Target, a PilZ domain-containing protein from Pseudomonadota: MGEEVFGDNGAAPAADPASADRRVRQRFVARRHGQICFWALTAGQRIALNDLSLEGFSAAFERPPQAEFEVVLQREGVPDEIGATAVVVNQVPGPTGPASGCRFVRLSQDNADRLQEWLVAHVIMSATVRITERDALLIVQGRSLV
Starting binder, a 70-residue minibinder: MSKKKIIELADKLAKAKTREEMKKYRSQLVEIYKKAPNKDEVVKIIRDYQDEQGDNPLIPSLLVILRKLQ

Computed backbone of the complex, before any changes:
Amino acid sequence: MGEEVFGDNGAAPAADPASADRRVRQRFVARRHGQICFWALTAGQRIALNDLSLEGFSAAFERPPQAEFEVVLQREGVPDEIGATAVVVNQVPGPTGPASGCRFVRLSQDNADRLQEWLVAHVIMSATVRITERDALLIVQGRSLV
Amino acid sequence: MSKKKIIELADKLAKAKTREEMKKYRSQLVEIYKKAPNKDEVVKIIRDYQDEQGDNPLIPSLLVILRKLQ
């Protein structure tokens, strides 16, 4: 099984198979047991994320950024932050209405590694059954366990 | 290095309030792991701590880091 690639386009994954490989990326709901787990700090605002992946996130910006923007990602209970540059690429559905789908355009390797650690831990903590770090890593990287 | 010390550092890591505390205790646990004659035992001790203590994101993140060192 190859990488499950869902592009940053918010279109339904199954509606356009050729485009689905490029537009849809595995994204992880940025909540656990109803609690927000991740935020973006940008332009002096702290905005809860709707979802997060290795390649981007979505959030309900009051005014979506129109160019590349600096973002600092934060995770509940973690005294660390991840800096990146992102761009809005589409509008996607969100729990409070339309949200901006964003893609990272610059993310250092060190920060990408830390983001992976955050997502793997999030997947482990969110799983209804115990899963290993290896299995969670495969999930975060978009690989199937089966 | 003893099981008691590993648990003490894991607890300090789990309770870290600053980036410096987090990096300090994580670094010490990574060094213990690297020098351990039985690396699986270190991982087991940390996993048992995680199972007993519940929801803390810093311990699963440590386990991810240790897996990269295998």
């Amino acid at each position: 099984m190859g990488e499950e690639v869902f592009g940053d386009n918010g279109a339904a994954p199954a509606a356009d198979p050729a485009s689905a490989d490029r537009r849809v990326r595995q994204r992880f709901v940025a909540r656990r047991h109803g609690q927000i787990c991740f935020w973006a700090l940008t332009a002096g605002q702290r905005i809860a994320l709707n979802d997060l992946s290795l390649e981007g996130f979505s959030a309900a910006f009051e005014r979506p950024p129109q160019a590349e923007f600096e973002v600092v990602l934060q995770r509940e209970g973690v005294p660390d932050e991840i800096g990146a540059t992102a761009v809005v690429v589409n509008q996607v559905p969100g729990p409070t209405g339309p949200a901006s789908g964003c893609r990272f355009v610059r993310l250092s390797q060190d920060n990408a590694d830390r983001l992976q650690e955050w997502l793997v831990a999030h997947v482990i903590m969110s799983a209804t059954v115990r899963i290993t770090e290896r299995d969670a890593l495969l999930i975060v990287q978009g690989r199937s366990l089966v | 290095m003893s099981k008691k010390k590993i648990i003490e550092l894991a607890d300090k890591l789990a309770k870290a309030k600053t980036r410096e505390e987090m990096k300090k205790y994580r670094s010490q646990l990574v060094e213990i792991y690297k020098k351990a004659p039985n690396k699986d035992e270190v991982v087991k001790i940390i996993r048992d701590y995680q199972d007993e203590q519940g929801d803390n994101p810093l311990i699963p993140s440590l386990l991810v880091i240790l897996r990269k060192l295998q």

The binder settles on a mixed patch of the target. The target's helices supply a nonpolar strip (V120, A121, I124, M125) flanked by acidic E117 and E133. Strand residues R75, D80 and E81 add charge, and the loops bring R32, the stretch from E76 to P79, and R130. The binder meets this patch mainly with helices 2, 3 and 4 and the loop before helix 4. Many PilZ domains bind the bacterial messenger cyclic di-GMP.

The structures are computed models, and every shift in binding described here is a prediction, not a measurement. Each step starts from the current lead, which is the best design so far.

Step 1: R to A at position 67

The mutation is R to A at position 67, in binder helix 4. The new design is predicted to bind much more tightly and becomes the current lead. In the starting design, binder R67 lies along target E133 and R134, with its positive charge close to that of R134. A67 keeps contact with E133 only. Relief from the like charge is a likely reason. Elsewhere, the binder's P57 backbone now hydrogen-bonds to target R75, and binder S61 hydrogen-bonds to target R75 and E117.

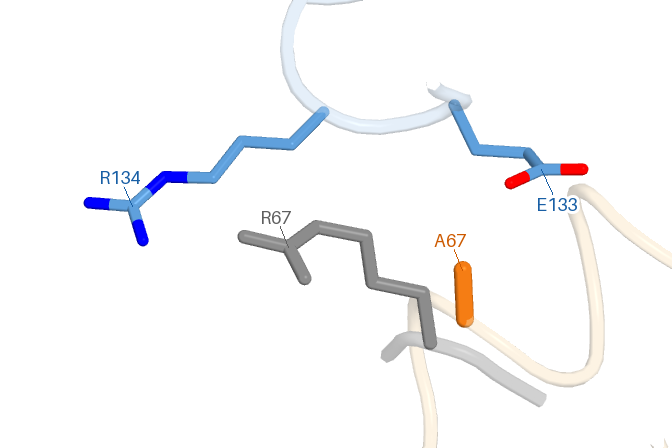
R67A in close-up, with the old side chain in gray, the new one in orange, and target residues E133 and R134 in blue. These views use one predicted model apiece and draw its polar contacts as dashes; the text follows the consensus of the predictions, so the two can differ.

Step 2: R to H at position 47, S to D at position 61

The mutations are R to H at position 47, in binder helix 3, and S to D at position 61, in helix 4. Together they are predicted to bind more tightly, and both are carried forward. Binder R47 had a salt bridge with target E133; H47 has a hydrogen bond to it instead. Binder S61 hydrogen-bonded to target R75 and E117; D61 forms a salt bridge with R75. Binder K68 also gains a salt bridge with E117, while binder R26 loses its own. An acidic residue facing R75 is a plausible source of the gain, but this step cannot separate the two mutations.

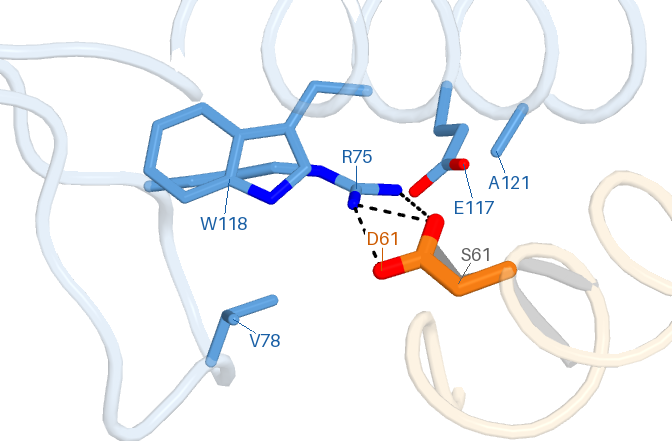
S61D in close-up, with target residues R75, V78, E117, W118 and A121.

Step 3: K to N at position 35

The mutation is K to N at position 35, in binder helix 2. It is predicted to bind about as tightly as the current lead, which stays in place. Neither K35 nor N35 has a steady contact with the target, so swapping a charged side chain for a neutral one probably matters little here.

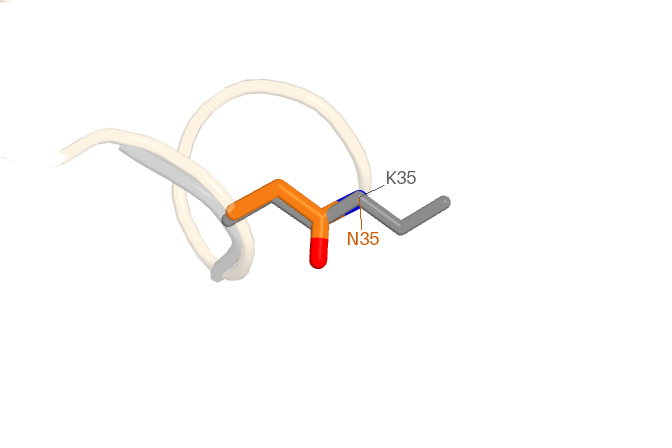
K35N in close-up, with no target residue close enough to be drawn.

Step 4: L to K at position 63, V to R at position 64

The mutations are L to K at position 63 and V to R at position 64, neighbors in binder helix 4. The pair is predicted to bind much more weakly, so the current lead stays. Binder L63 rests against target E133, and V64 against E117, V120 and A121. K63 has no steady contact, while R64 keeps A121 but brings its positive charge near target R75. Putting charge where nonpolar side chains had sat is the likely problem, though the share of each mutation is unknown. Other binder contacts go too: H47 with E133, D51 with R130, and I65 with E117.

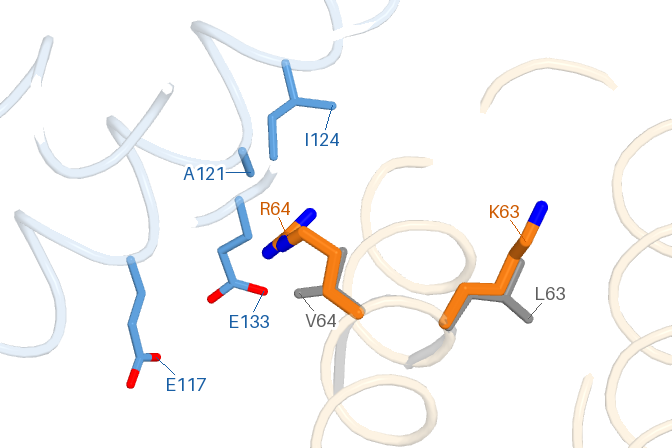
V64R and L63K in close-up, the old binder laid onto the new pose, with target residues E117, A121, I124 and E133.

Step 5: M to T at position 22, L to F at position 58

The mutations are M to T at position 22, in binder helix 2, and L to F at position 58, in helix 4. Together they are predicted to bind much more weakly, and the current lead is kept. In the lead, binder M22 touches target P79 and D80, while L58 covers V78 and P79. The new complex is not modelled reliably enough to read its contacts. Perhaps this corner tolerates neither a smaller, more polar residue at 22 nor a bulkier ring at 58, but the pair does not show which one does the harm.

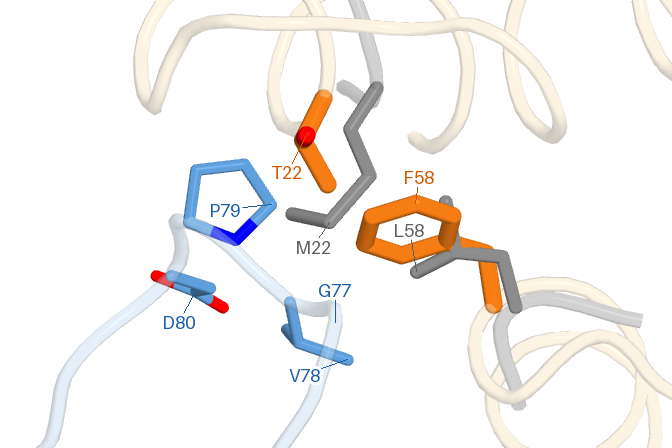
L58F and M22T in close-up, with target residues G77, V78, P79 and D80.

Step 6: Q to R at position 50, P to V at position 60

The mutations are Q to R at position 50, in binder helix 3, and P to V at position 60, in helix 4. The pair is predicted to bind more tightly and becomes the current lead. Binder Q50 had no steady contact; R50 sits near target R130, a meeting of like charges. Binder P60 touched target A121 and M125, and V60 reaches I124 as well. Binder D55 now also touches M125. The wider nonpolar contact of V60 is the more natural explanation, but the two mutations arrive together.

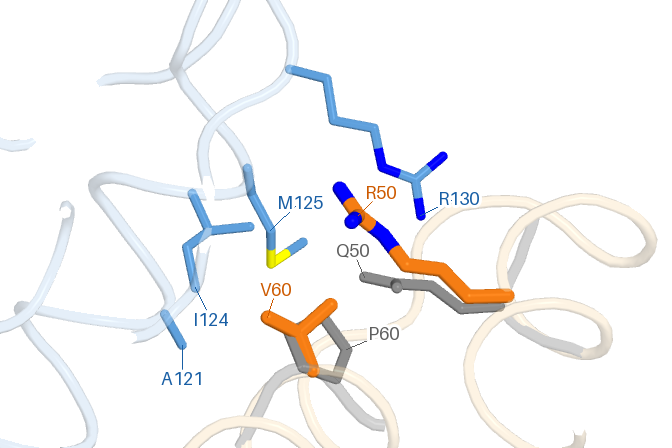
P60V and Q50R in close-up, with target residues A121, I124, M125 and R130.

Step 7: V to T at position 60

The mutation is V to T at position 60, in binder helix 4. It is predicted to bind about as tightly, so the current lead keeps V60. T60 touches the same target residues as V60: A121, I124 and M125. Threonine is close to valine in size, which may be why its extra polarity costs little. Nearby, binder R50 gains a salt bridge with target E133 and contact with R130, while D55 loses M125.

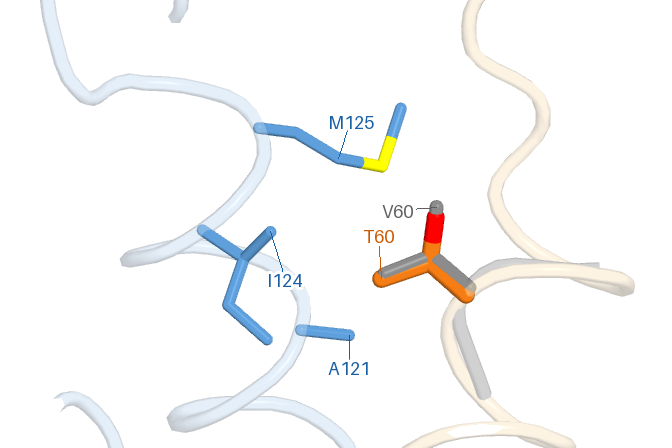
V60T in close-up, with target residues A121, I124 and M125.

Step 8: N to Y at position 56

The mutation is N to Y at position 56, in the binder loop before helix 4. Predicted binding is essentially unchanged, and the current lead stays. Binder N56 only grazes target M125, and Y56 has no steady contact at all. The larger aromatic side chain seems to find nothing to rest on.

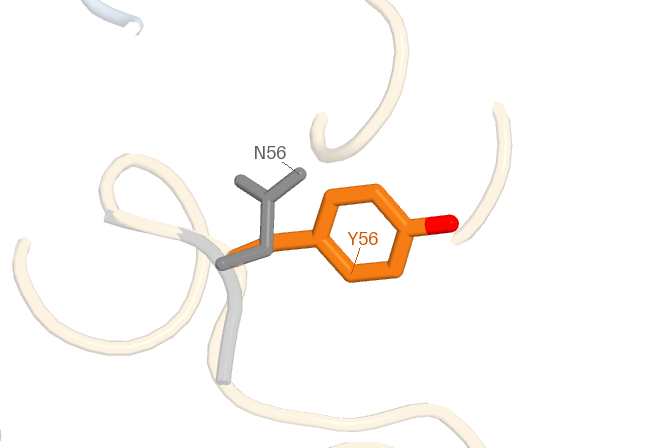
N56Y in close-up, with no target residue close enough to be drawn.

Step 9: R to G at position 19, I to H at position 65

The mutations are R to G at position 19, in binder helix 2, and I to H at position 65, in helix 4. The pair is predicted to bind about as tightly, and the current lead is unchanged. Binder R19 has salt bridges with target D80 and E81 and a backbone-to-backbone hydrogen bond with P79; G19 merely brushes P79. Binder I65 rests on target E117, which H65 scarcely reaches. Binder K68 loses its salt bridge with E117, but R26 gains one, and this swap of positive partners may soften the losses. D61 also moves against E117, acid beside acid.

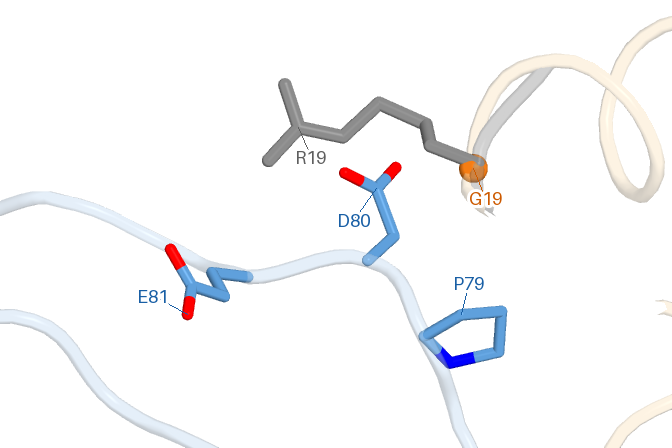
R19G in close-up, with target residues P79, D80 and E81.

Step 10: D to N at position 55

The mutation is D to N at position 55, in the binder loop before helix 4. It is predicted to bind about as tightly, so D55 remains in the current lead. Binder D55 has a salt bridge with target R32 and touches M125. N55 gives up the charge, and with it the salt bridge, but its side chain hydrogen-bonds to the backbone of M125 and still touches that residue. The new bond may offset the lost one.

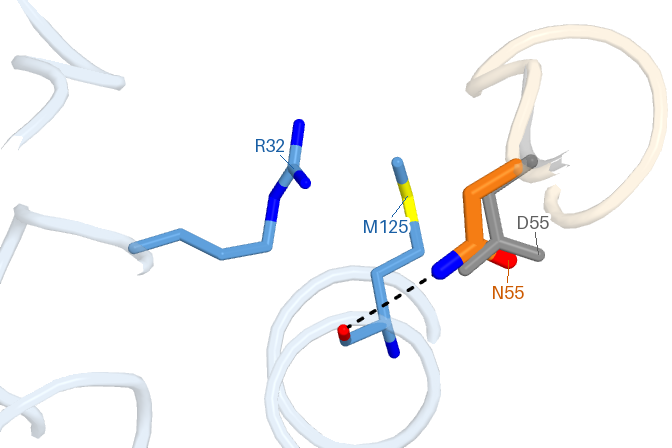
D55N in close-up, with target residues R32 and M125.

Step 11: D to Q at position 51

The mutation is D to Q at position 51, in binder helix 3. Predicted binding barely moves, and the current lead stays. Binder D51 has a salt bridge with target R130, while neutral Q51 has no steady contact. This salt bridge therefore seems to contribute little on its own.

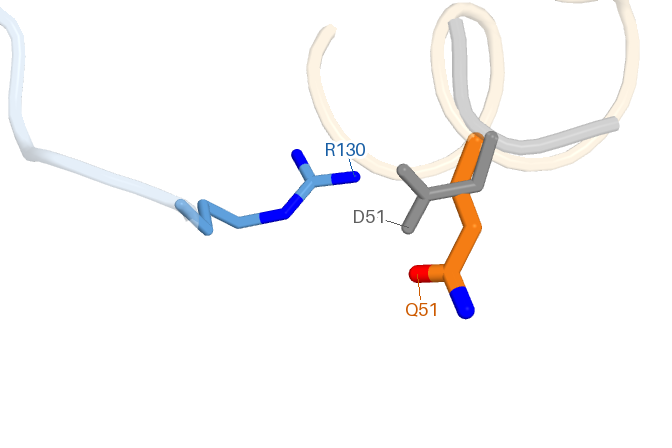
D51Q in close-up, with target residue R130.

Step 12: R to N at position 50, V to F at position 60

The mutations are R to N at position 50, in binder helix 3, and V to F at position 60, in helix 4. Together they are predicted to bind about as tightly, so neither is kept. N50 removes the like charge near target R130 but makes no steady contact. F60 touches the same A121, I124 and M125 as V60, so the larger aromatic ring adds no new partner. Binder K68 gains a hydrogen bond to target Q116, while D51 loses R130 and D55 loses M125.

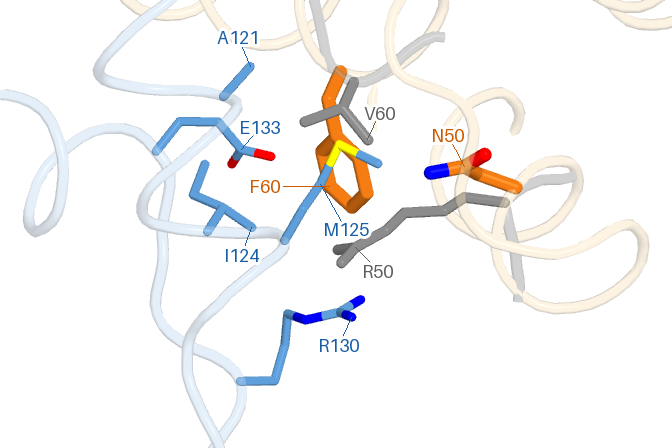
V60F and R50N in close-up, with target residues A121, I124, M125, R130 and E133.

Step 13: H to R at position 47, D to E at position 51

The mutations are H to R at position 47 and D to E at position 51, both in binder helix 3. The pair is predicted to bind about as tightly, and the current lead holds. R47 replaces the hydrogen bond of H47 to target E133 with a salt bridge. E51, also acidic, keeps the salt bridge of D51 with target R130. With both partnerships kept, little change is unsurprising, although binder D55 loses its salt bridge with target R32.

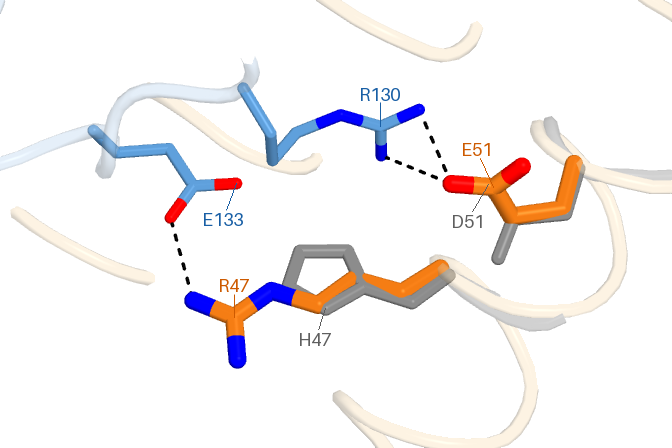
H47R and D51E in close-up, with target residues R130 and E133.

Step 14: Y to F at position 49, R to Q at position 50

The mutations are Y to F at position 49 and R to Q at position 50, both in binder helix 3. They are predicted to bind about as tightly, so the current lead stays. Neither Y49 nor F49 has a steady contact with the target. Q50 takes the positive charge away from target R130 but puts no contact in its place. Binder D55 also loses its touch on M125.

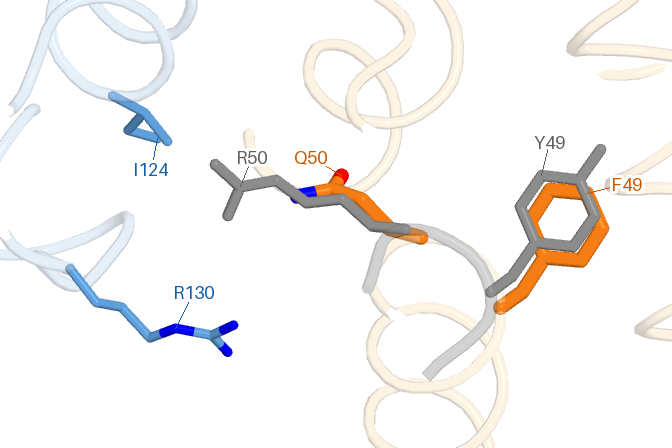
R50Q and Y49F in close-up, with target residues I124 and R130.

Step 15: D to M at position 55, P to L at position 57

The mutations are D to M at position 55, in the binder loop, and P to L at position 57, at the start of helix 4. Together they are predicted to bind more weakly, and the current lead is kept. M55 still touches target M125 but loses the salt bridge with R32. L57 trades G77 for R75 while keeping V78 and M125. Binder R50 and K68 gain polar contacts, yet R19, L58 and V64 each lose some packing. Those scattered losses may outweigh the gains, but the pair does not say which mutation is responsible.

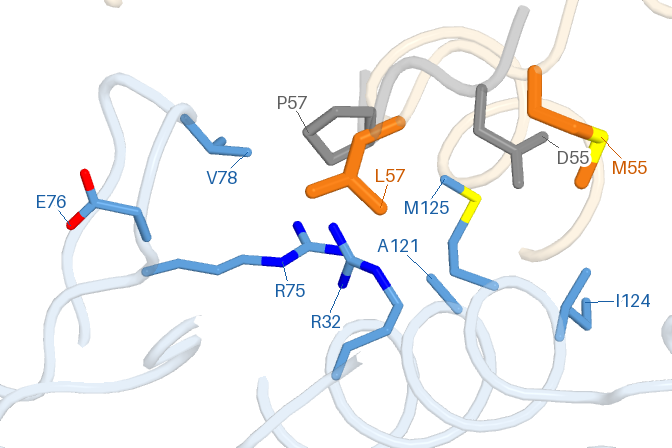
P57L and D55M in close-up, with target residues R32, R75, E76, V78, A121, I124 and M125.

Step 16: K to T at position 17, R to Q at position 50

The mutations are K to T at position 17, in a binder loop, and R to Q at position 50, in helix 3. Predicted binding stays about level, and so does the current lead. K17 and T17 alike only skim target P79. Q50 again removes the like charge near target R130 without gaining a contact, and binder D55 again loses M125. At the edge of the interface, such changes seem to count for little.

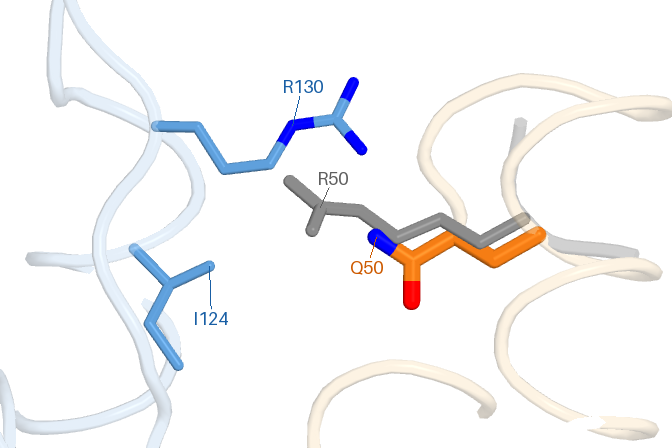
R50Q in close-up, with target residues I124 and R130.

Step 17: R to Y at position 50, D to S at position 61

The mutations are R to Y at position 50, in binder helix 3, and D to S at position 61, in helix 4. The pair is predicted to bind more weakly, so the current lead stays. Y50 only grazes target M125. S61 exchanges the salt bridge of D61 with target R75 for hydrogen bonds to R75 and E117, and binder K68 loses its salt bridge with E117. Losing the negative charge opposite R75 is a reasonable suspect, but Y50 could share the blame.

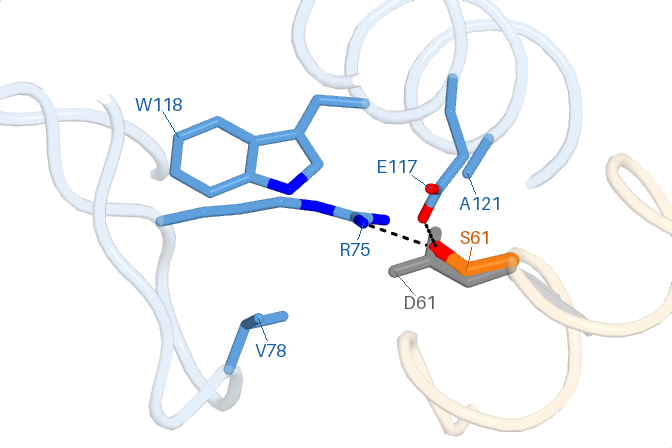
D61S in close-up, with target residues R75, V78, E117, W118 and A121.

Step 18: D to S at position 55, P to A at position 57

The mutations are D to S at position 55, in the binder loop, and P to A at position 57, in helix 4. They are predicted to bind about as tightly, and the current lead is unchanged. S55 loses the salt bridge with target R32 and hardly meets M125. A57 keeps M125 but gives up G77 and V78. The contacts alone do not explain why such losses cost so little.

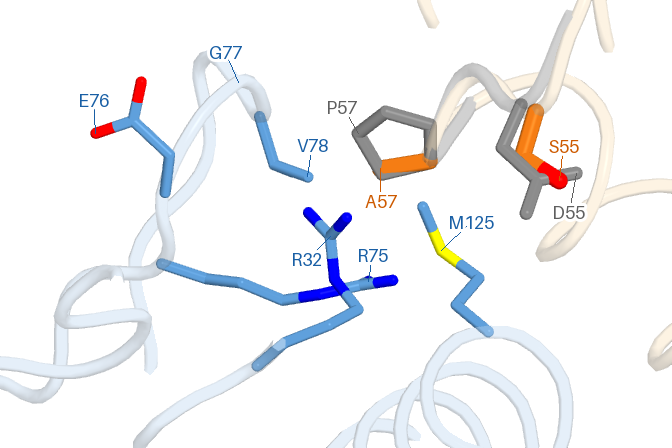
P57A and D55S in close-up, with target residues R32, R75, E76, G77, V78 and M125.

The final design

The best design overall is the lead set in step 6. It carries R67A, R47H, S61D, Q50R and P60V, and is predicted to bind much more tightly than the starting binder.

Final binder: MSKKKIIELADKLAKAKTREEMKKYRSQLVEIYKKAPNKDEVVKIIHDYRDEQGDNPLIVDLLVILAKLQ

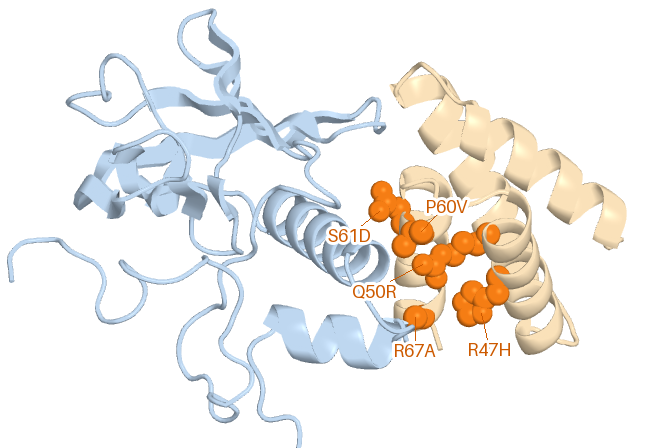
The whole final complex, with the target in pale blue, the binder in pale orange, and side chains that differ from the start as orange spheres.

What this target wants from a binder

The predictions favor a nonpolar face on binder helix 4. L63 and V64 sit against target E133 and the E117 to A121 stretch, and positive charge at both is strongly disfavored. M22 and L58 cover the V78 to D80 corner, and changing both together is costly. Position 60 should meet A121, I124 and M125: V, T and F all manage this, though F was tried only alongside another mutation.

Charge needs matching. A small residue at 67, away from target R134, has the clearest support, since R67A was tested alone. An acid at 61, opposite target R75, is favored in two steps, each time with a second mutation present.

Other positions look forgiving. D51 can become Q, and D55 can become N, despite the salt bridges lost. At 50, N and Q appear tolerated in place of R, which hints that V60 drove the gain in step 6. The predictions advise against combining M55 with L57, and leave open which of the two is at fault.